Engineer: What surface of the target does this nanobody cover?

Analyst: It covers a patch of bacterial small ribosomal subunit protein bS16 where strands and loops, rich in arginine and lysine, meet a helix. The structures here are modeled, so every contact and binding effect is a prediction rather than a measurement.

Engineer: The target sequence is: MLTIRLSRIGKKKKPYYRVVVIERTRPRDGRVKEAVGTYDPLKKPAEIKLDAERIKHWIGLGAQPSDTVRSFLRQQKIA

The starting nanobody, numbered sequentially along its chain, is: QVQLVESGGGLVQAGDSLRLACAASGITDSILVMGWFRQAPGKEREYIARINWIAGTAYYADSVKGRYTISRDNAKNTAYLQMNSLKPEDTANYYCAASLSDDVDGRPSDYDYWGQGTQVTVSS

This is the structural model for those sequences.
């Protein structure tokens, strides 16, 4: 099952996230299909960067966004 | 580092209501989900509810659906569990948990930080 979720890449005490398309049921090397955005919660206001065209592409192929990603999409009027 | 402190437990009568609170401190901007679990003596830890911290979407175990409500106050970094129509079988130690992932469900292994618990005792 393809999903679009947050993946933490920040260092200890510095949370920072990619928004990734990933195959949920099969952990493998290179399991991330594509990075389609970033989320920096430490910025004021929090910084959300999304690649709308790539996200729409993957949703059209059946990828399911997490609750968090769906909230981001609504905030940025992408879906 | 995230610290979670539960409060609001106590001794109540069957049919009463009780509100638990879970205050988060430390690097709380990293929290994506908050959840509640409970454990009665001699039993496995049981999932109760969870809330997505950003979206506010709530999910409930079937055993408490309709009686419990999870909510959040982002300004206070606090999650709440409102428990209504309490029964003796709700007697347990109630634990708050937090996840740094937004891909979680009701498994304890999905949660990265845990509180020490607050006891709820419901007498008949």
């Amino acid at each position: 099952m393809l999903t679009i979720r947050l993946s933490r890449i920040g260092k200890k005490k510095k949370p920072y996230y990619r928004v990734v398309v990933i195959e949920r049921t099969r952990p493998r090397d290179g399991r991330v299909k594509e990075a389609v955005g970033t989320y920096d919660p430490l910025k004021k206001p929090a910084e959300i960067k999304l690649d709308a065209e790539r996200i729409k592409h993957w949703i059209g192929l059946g990828a399911q966004p997490s609750d968090t990603v769906r909230s981001f999409l609504r905030q940025q009027k992408i879906a | 580092q995230v610290q979670l402190v539960e409060s609001g437990g106590g001794l109540v009568q069957a049919g009463d209501s009780l509100r638990l609170a879970c205050a988060a401190s430390g690097i709380t901007d990293s929290i994506l989900v908050m959840g509640w679990f409970r454990q009665a003596p001699g039993k496995e830890r049981e999932y109760i509810a969870r809330i997505n911290w950003i979206a506010g979407t709530a999910y409930y175990a079937d055993s408490v659906k309709g009686r419990y409500t999870i909510s959040r106050d982002n300004a206070k970094n606090t999650a709440y569990l409102q428990m209504n129509s309490l029964k003796p079988e709700d007697t347990a130690n109630y634990y708050c948990a937090a996840s740094l992932s937004d891909d979680v469900d009701g498994r304890p292994s999905d949660y990265d930080y845990w509180g020490q618990g607050t006891q709820v005792t419901v007498s008949s």

With that as our reference, what does D102T in CDR3 do?

Analyst: It is predicted to impair binding severely. The binder's Asp102 hydrogen-bonds to the target's Ser66, Thr68 and Leu6 backbone. Threonine is uncharged and probably cannot reproduce that network, although the mutant has no reliable placement on the target to confirm this.

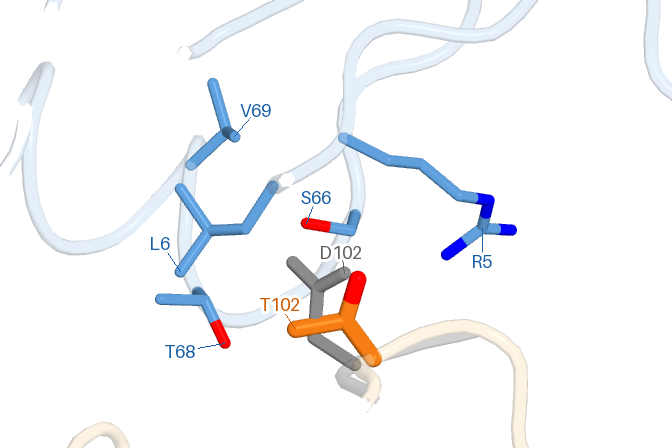
D102T is laid onto the earlier design's pose, with the old side chain gray, the new one orange and target residues, including Leu6, Ser66 and Thr68, blue. Only one of the repeated predictions is pictured each time, with dashes for its possible hydrogen bonds; the text follows the consensus of the predictions, so the two can differ.

Engineer: What about N52L in CDR2?

Analyst: This mutant is a far poorer predicted binder. The binder's Asn52 rests against Asp67 and hydrogen-bonds to Thr68 on the target helix. A bulkier, nonpolar leucine may fit that polar spot badly, but the modeled complex is too uncertain to show how.

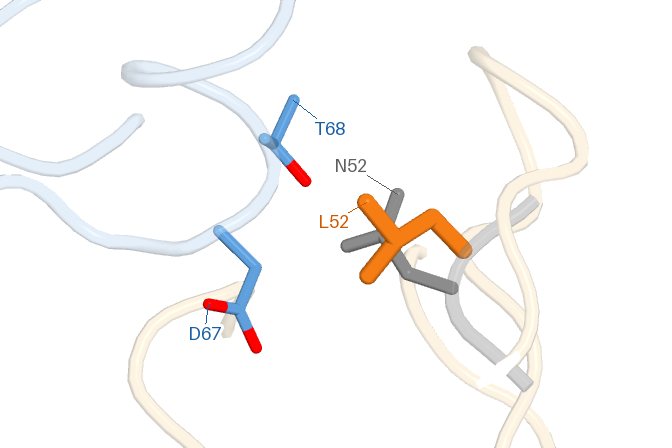
N52L is shown with target residues Asp67 and Thr68.

Engineer: And I54F/T57S, in the same loop?

Analyst: The pair is predicted to improve binding and becomes the reference. Phe54 keeps isoleucine's contacts with the target's Tyr39 and Phe72 but leaves Thr68, while Ser57 hydrogen-bonds to the target's Asp67, which threonine only touched. Elsewhere, the binder's Leu100 gains a backbone hydrogen bond to target Tyr17, and its Tyr113 meets target Lys12. Aromatic packing and the new bonds could both help, so this mutant alone cannot assign credit.

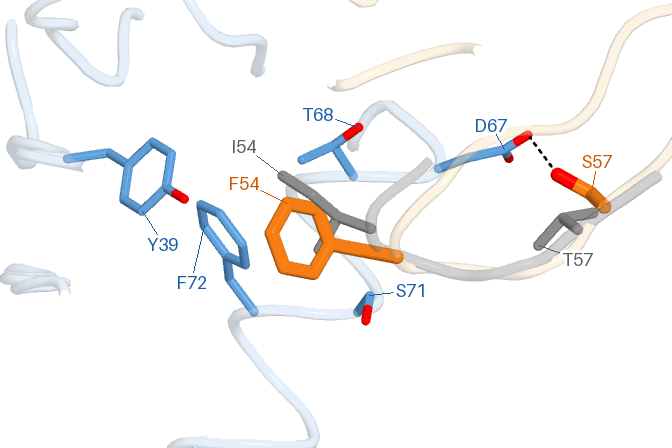
I54F/T57S is shown with target residues Tyr39, Asp67, Thr68 and Phe72.

Engineer: How does Y113K in CDR3 fare?

Analyst: It is predicted to be deleterious. Tyr113 lies against the target's Lys12, whereas Lys113 finds no lasting partner, and the binder's Asp102 loses its bond to target Thr68. A ring can cover lysine's hydrocarbon stem, while another positive charge is probably unwelcome there.

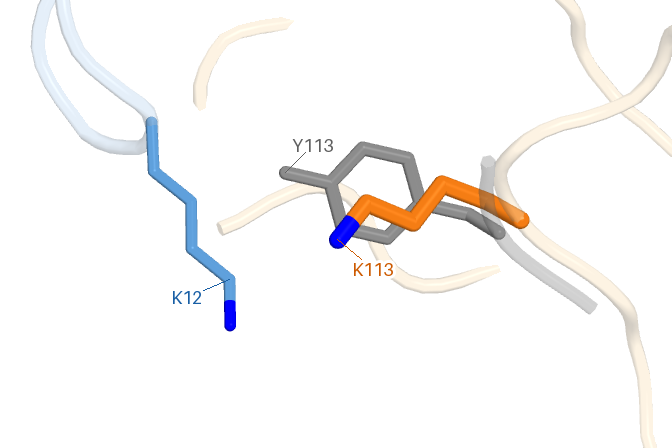
Y113K appears beside the target's Lys12.

Engineer: What happens with A55R in CDR2?

Analyst: The mutation is predicted to impair binding. Ala55 touches the target's Asp67. Arginine adds a salt bridge to it, but also approaches the target's Arg70, and the binder's Ser57 loses its bond to Asp67. Repulsion and that lost bond may outweigh the bridge.

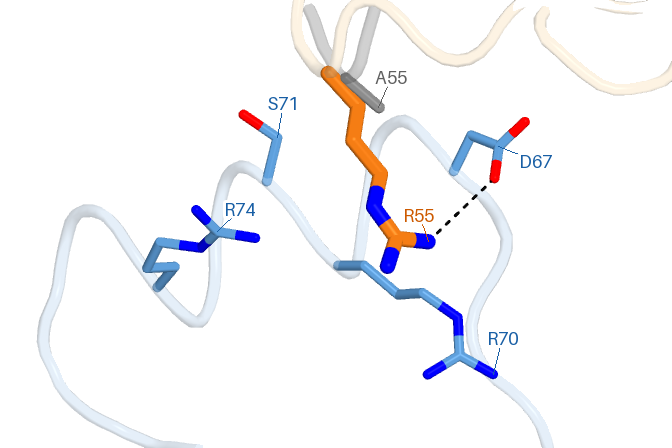
A55R is drawn with target residues Asp67, Arg70, Ser71 and Arg74.

Engineer: And S30R, over in CDR1?

Analyst: That gives a poorer predicted binder. Ser30 touches the target's Pro15 and makes a backbone hydrogen bond to its Tyr17. Arginine trades both for contact with target Pro41, and the binder's Tyr113 leaves target Lys12. The long side chain seems to disturb how the loop sits.

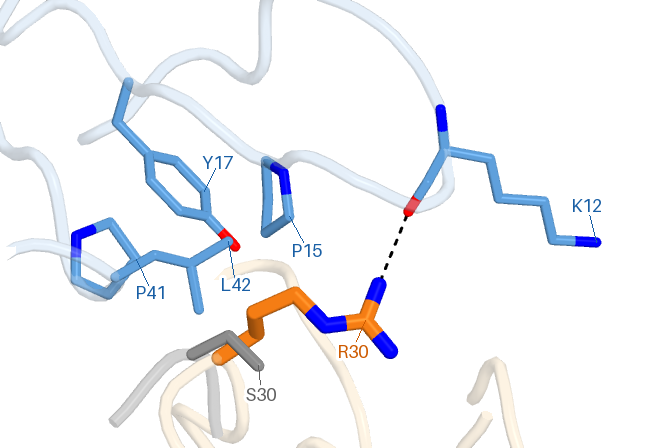
S30R is shown among target residues Pro15, Tyr17 and Pro41.

Engineer: What does S30G do at that position?

Analyst: It is predicted to be beneficial, and joins I54F/T57S in the reference. Gly30 gives up the target's Pro15 but keeps the backbone bond to Tyr17. The binder's Asp29 gains contact with target Leu42, though Asp102 loses its bond to target Thr68. Taken with arginine, this suggests that the backbone matters here, and that a small, flexible residue lets it settle.

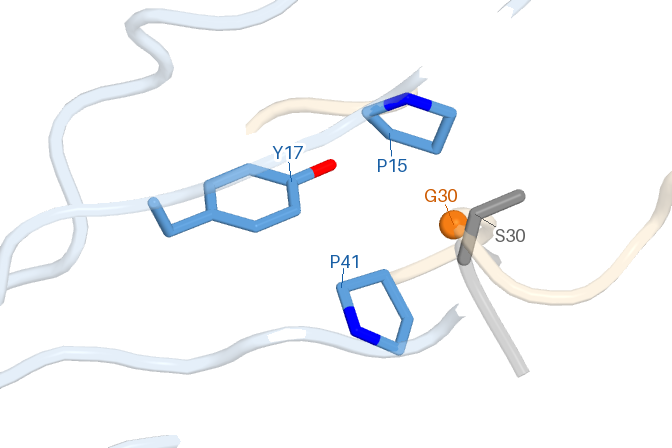
S30G is shown with target residues Pro15, Tyr17 and Pro41.

Engineer: What about F54I, which restores the original CDR2 residue?

Analyst: The reversal is predicted to impair binding. Phe54 contacts the target's Tyr39 and Phe72, while isoleucine now reaches only Thr68, and the binder's Leu100 and Tyr113 both leave target Lys12. Because Ser57 stays, this isolates a benefit of phenylalanine, plausibly from packing among aromatic rings.

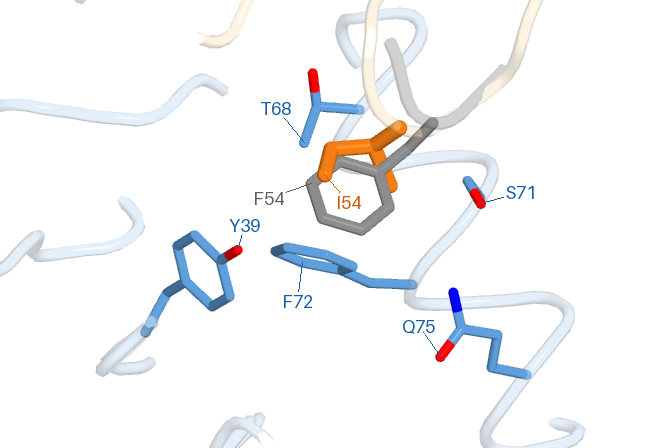
F54I appears with target residues Tyr39, Thr68 and Phe72.

Engineer: How about D29W/S109W, in CDR1 and CDR3?

Analyst: Together they are predicted to be strongly deleterious. Trp29 keeps aspartate's contacts with the target's Pro41 and Leu42 and adds a backbone hydrogen bond to Tyr39. Binder position 109 has no stable partner before or after. The binder's Asp102 regains its bond to target Thr68 but loses packing against Leu6. These contacts do not explain so large a drop, and neither mutation can be singled out.

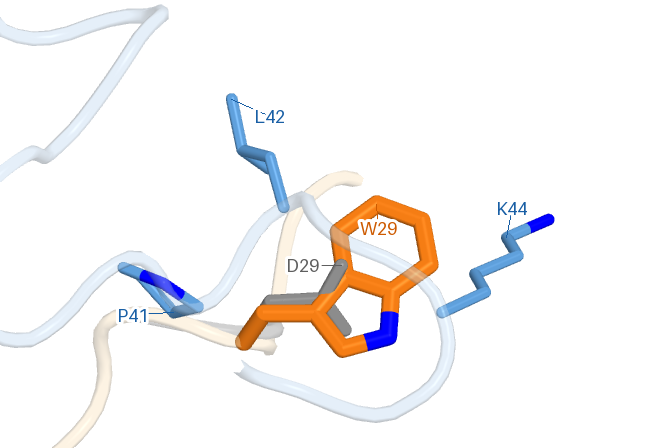
D29W is drawn with target residues Pro41, Leu42 and Lys44.

Engineer: And D29Y/D102T, in those same loops?

Analyst: This is a much poorer predicted binder. Asp29's contacts with target Pro41 and Leu42 and Asp102's bonds to target Leu6 and Ser66 give way to a complex too uncertain to interpret. D102T was already damaging alone, so it may be enough to explain this, leaving tyrosine's effect unknown.

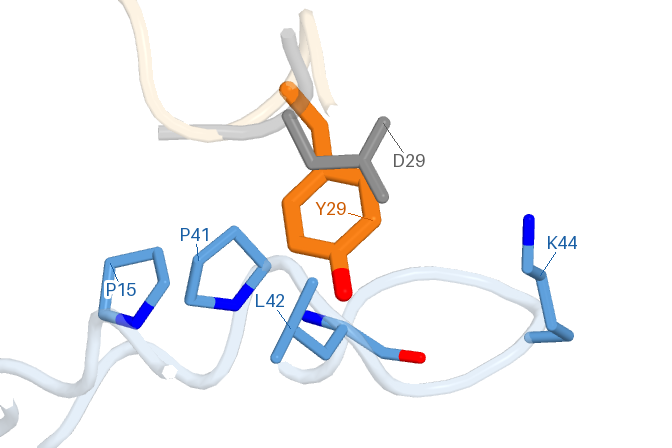
D29Y is laid onto the earlier design's pose near target residues Pro15, Pro41 and Leu42.

Engineer: What does L32F in CDR1 do?

Analyst: It is predicted to impair binding greatly. Leu32 sits against the target's Leu6 and Tyr17. Phenylalanine keeps both and also reaches Tyr39 and Thr68, but the binder's Leu100 and Tyr113 lose target Lys12. The ring may wedge into a space that leucine already fills, so more contacts need not mean a better fit.

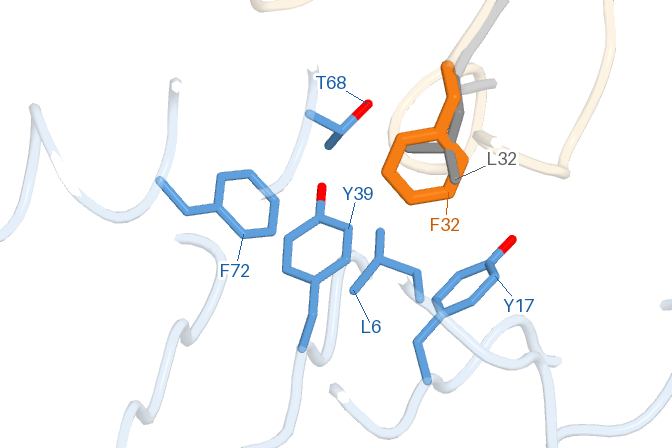
L32F is shown among target residues Leu6, Tyr17, Tyr39 and Thr68.

Engineer: How does N52T/A55L in CDR2 compare?

Analyst: It is a poorer predicted binder than the reference. Thr52 still touches the target's Asp67 but lacks asparagine's bond to Thr68. Leu55 extends beyond alanine's Asp67 contact to target Arg70 and Ser71. Farther away, the binder's Asp112 gains a salt bridge to target Arg8, while Tyr113 leaves target Lys12. Crowding along the helix is plausible, but either mutation could be responsible.

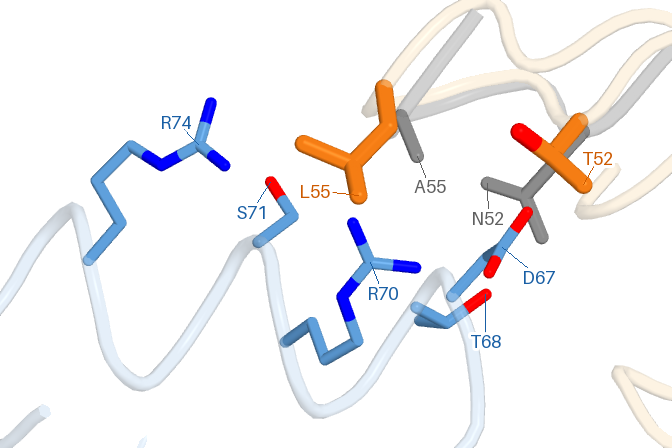
N52T/A55L appears with target residues Asp67, Thr68, Arg70 and Ser71.

Engineer: What about D103L in CDR3?

Analyst: The mutation is predicted to be deleterious. Asp103 forms salt bridges with the target's Arg5 and Arg24. Leucine touches target Arg5 and Ser66, but that packing apparently cannot replace the charge pairing.

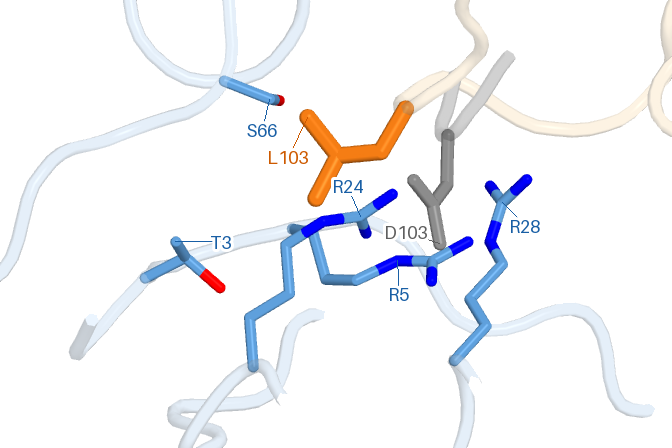
D103L is drawn with target residues Arg5, Arg24 and Ser66.

Engineer: And N52A, back in CDR2?

Analyst: It is predicted to be neutral, so the reference keeps Asn52. Alanine still touches the target's Asp67, while the bond to Thr68 disappears, as does the one from binder Ser57 to Asp67. Those bonds therefore look dispensable, and leucine's trouble here more likely came from its bulk or shape.

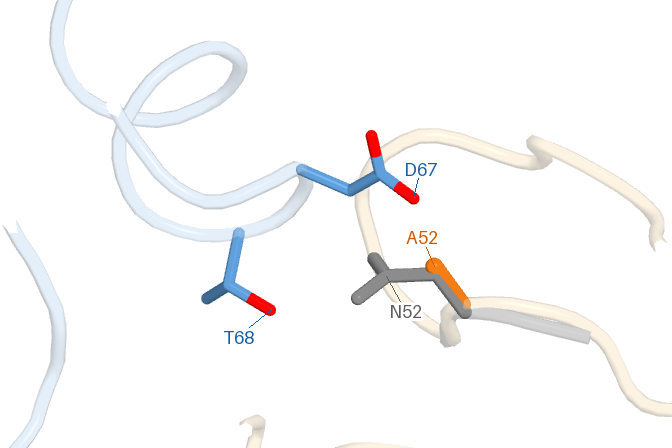
N52A is shown beside target residues Asp67 and Thr68.

Engineer: What happens with L100D in CDR3?

Analyst: It is predicted to impair binding. Leu100 lies against the target's Arg8 and Lys12. Aspartate keeps the backbone bond to target Tyr17 and forms a salt bridge with Arg8, but both it and the binder's Tyr113 lose Lys12. Nonpolar packing seems worth more here than the added charge pair.

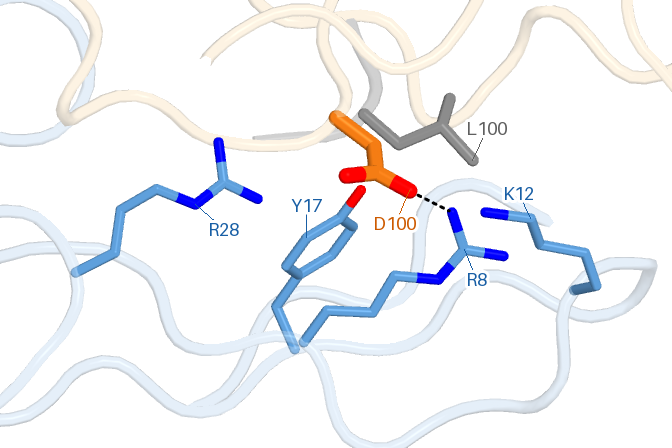
L100D appears with target residues Arg8, Lys12 and Tyr17.

Engineer: And S101E, next door?

Analyst: This mutation is predicted to improve binding and enters the reference. Ser101 has no persistent target contact, whereas glutamate forms a salt bridge with the target's Arg8. The binder's Asp112 also pairs with target Lys12, and Asp102 regains its bond to target Thr68. Losses include Leu100's contact with target Arg8 and Asp103's bridge to target Arg5. The likely advantage over L100D is that the charge comes from a previously idle position.

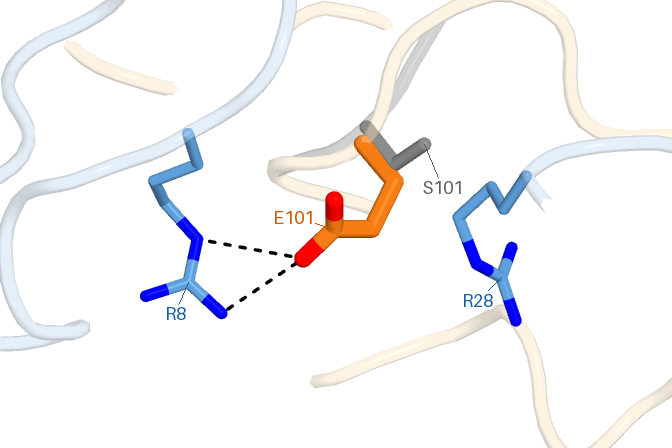
S101E is shown with target residues Arg8 and Arg28.

Engineer: Which design is best overall?

Analyst: The one carrying S30G/I54F/T57S/S101E, a far better predicted binder than the start, with a confidently modeled interface. Its sequence is: QVQLVESGGGLVQAGDSLRLACAASGITDGILVMGWFRQAPGKEREYIARINWFAGSAYYADSVKGRYTISRDNAKNTAYLQMNSLKPEDTANYYCAASLEDDVDGRPSDYDYWGQGTQVTVSS

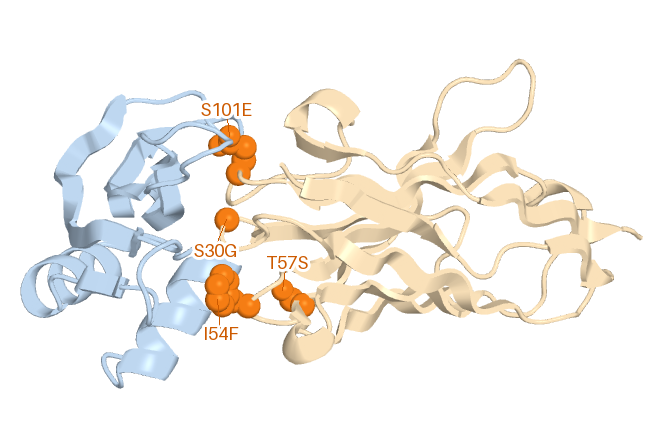
The whole final complex shows the target in pale blue and the binder in pale orange, with side chains that differ from the start as orange spheres.

Engineer: So what does this target want from a binder?

Analyst: The predictions favor an acidic CDR3 against the basic surface, with Glu101, Asp103, Asp110 and Asp112 pairing with the target's Arg8, Arg24, Arg28 and Lys12, respectively. They especially favor keeping Asp102 to hydrogen-bond with target Leu6, Ser66 and Thr68. Leucine suits binder position 100 better than aspartate, and tyrosine suits 113 better than lysine.

In the other loops, they favor glycine at 30 for the backbone bond to target Tyr17, leucine at 32 against target Leu6 and Tyr17, and phenylalanine at 54 against target Tyr39 and Phe72. Compact residues at 52 and 55 suit the helix. They argue against extra bulk at 30, 32 and 52, positive charge near the target's Lys12 or Arg70, and new contacts that displace well-fitting ones.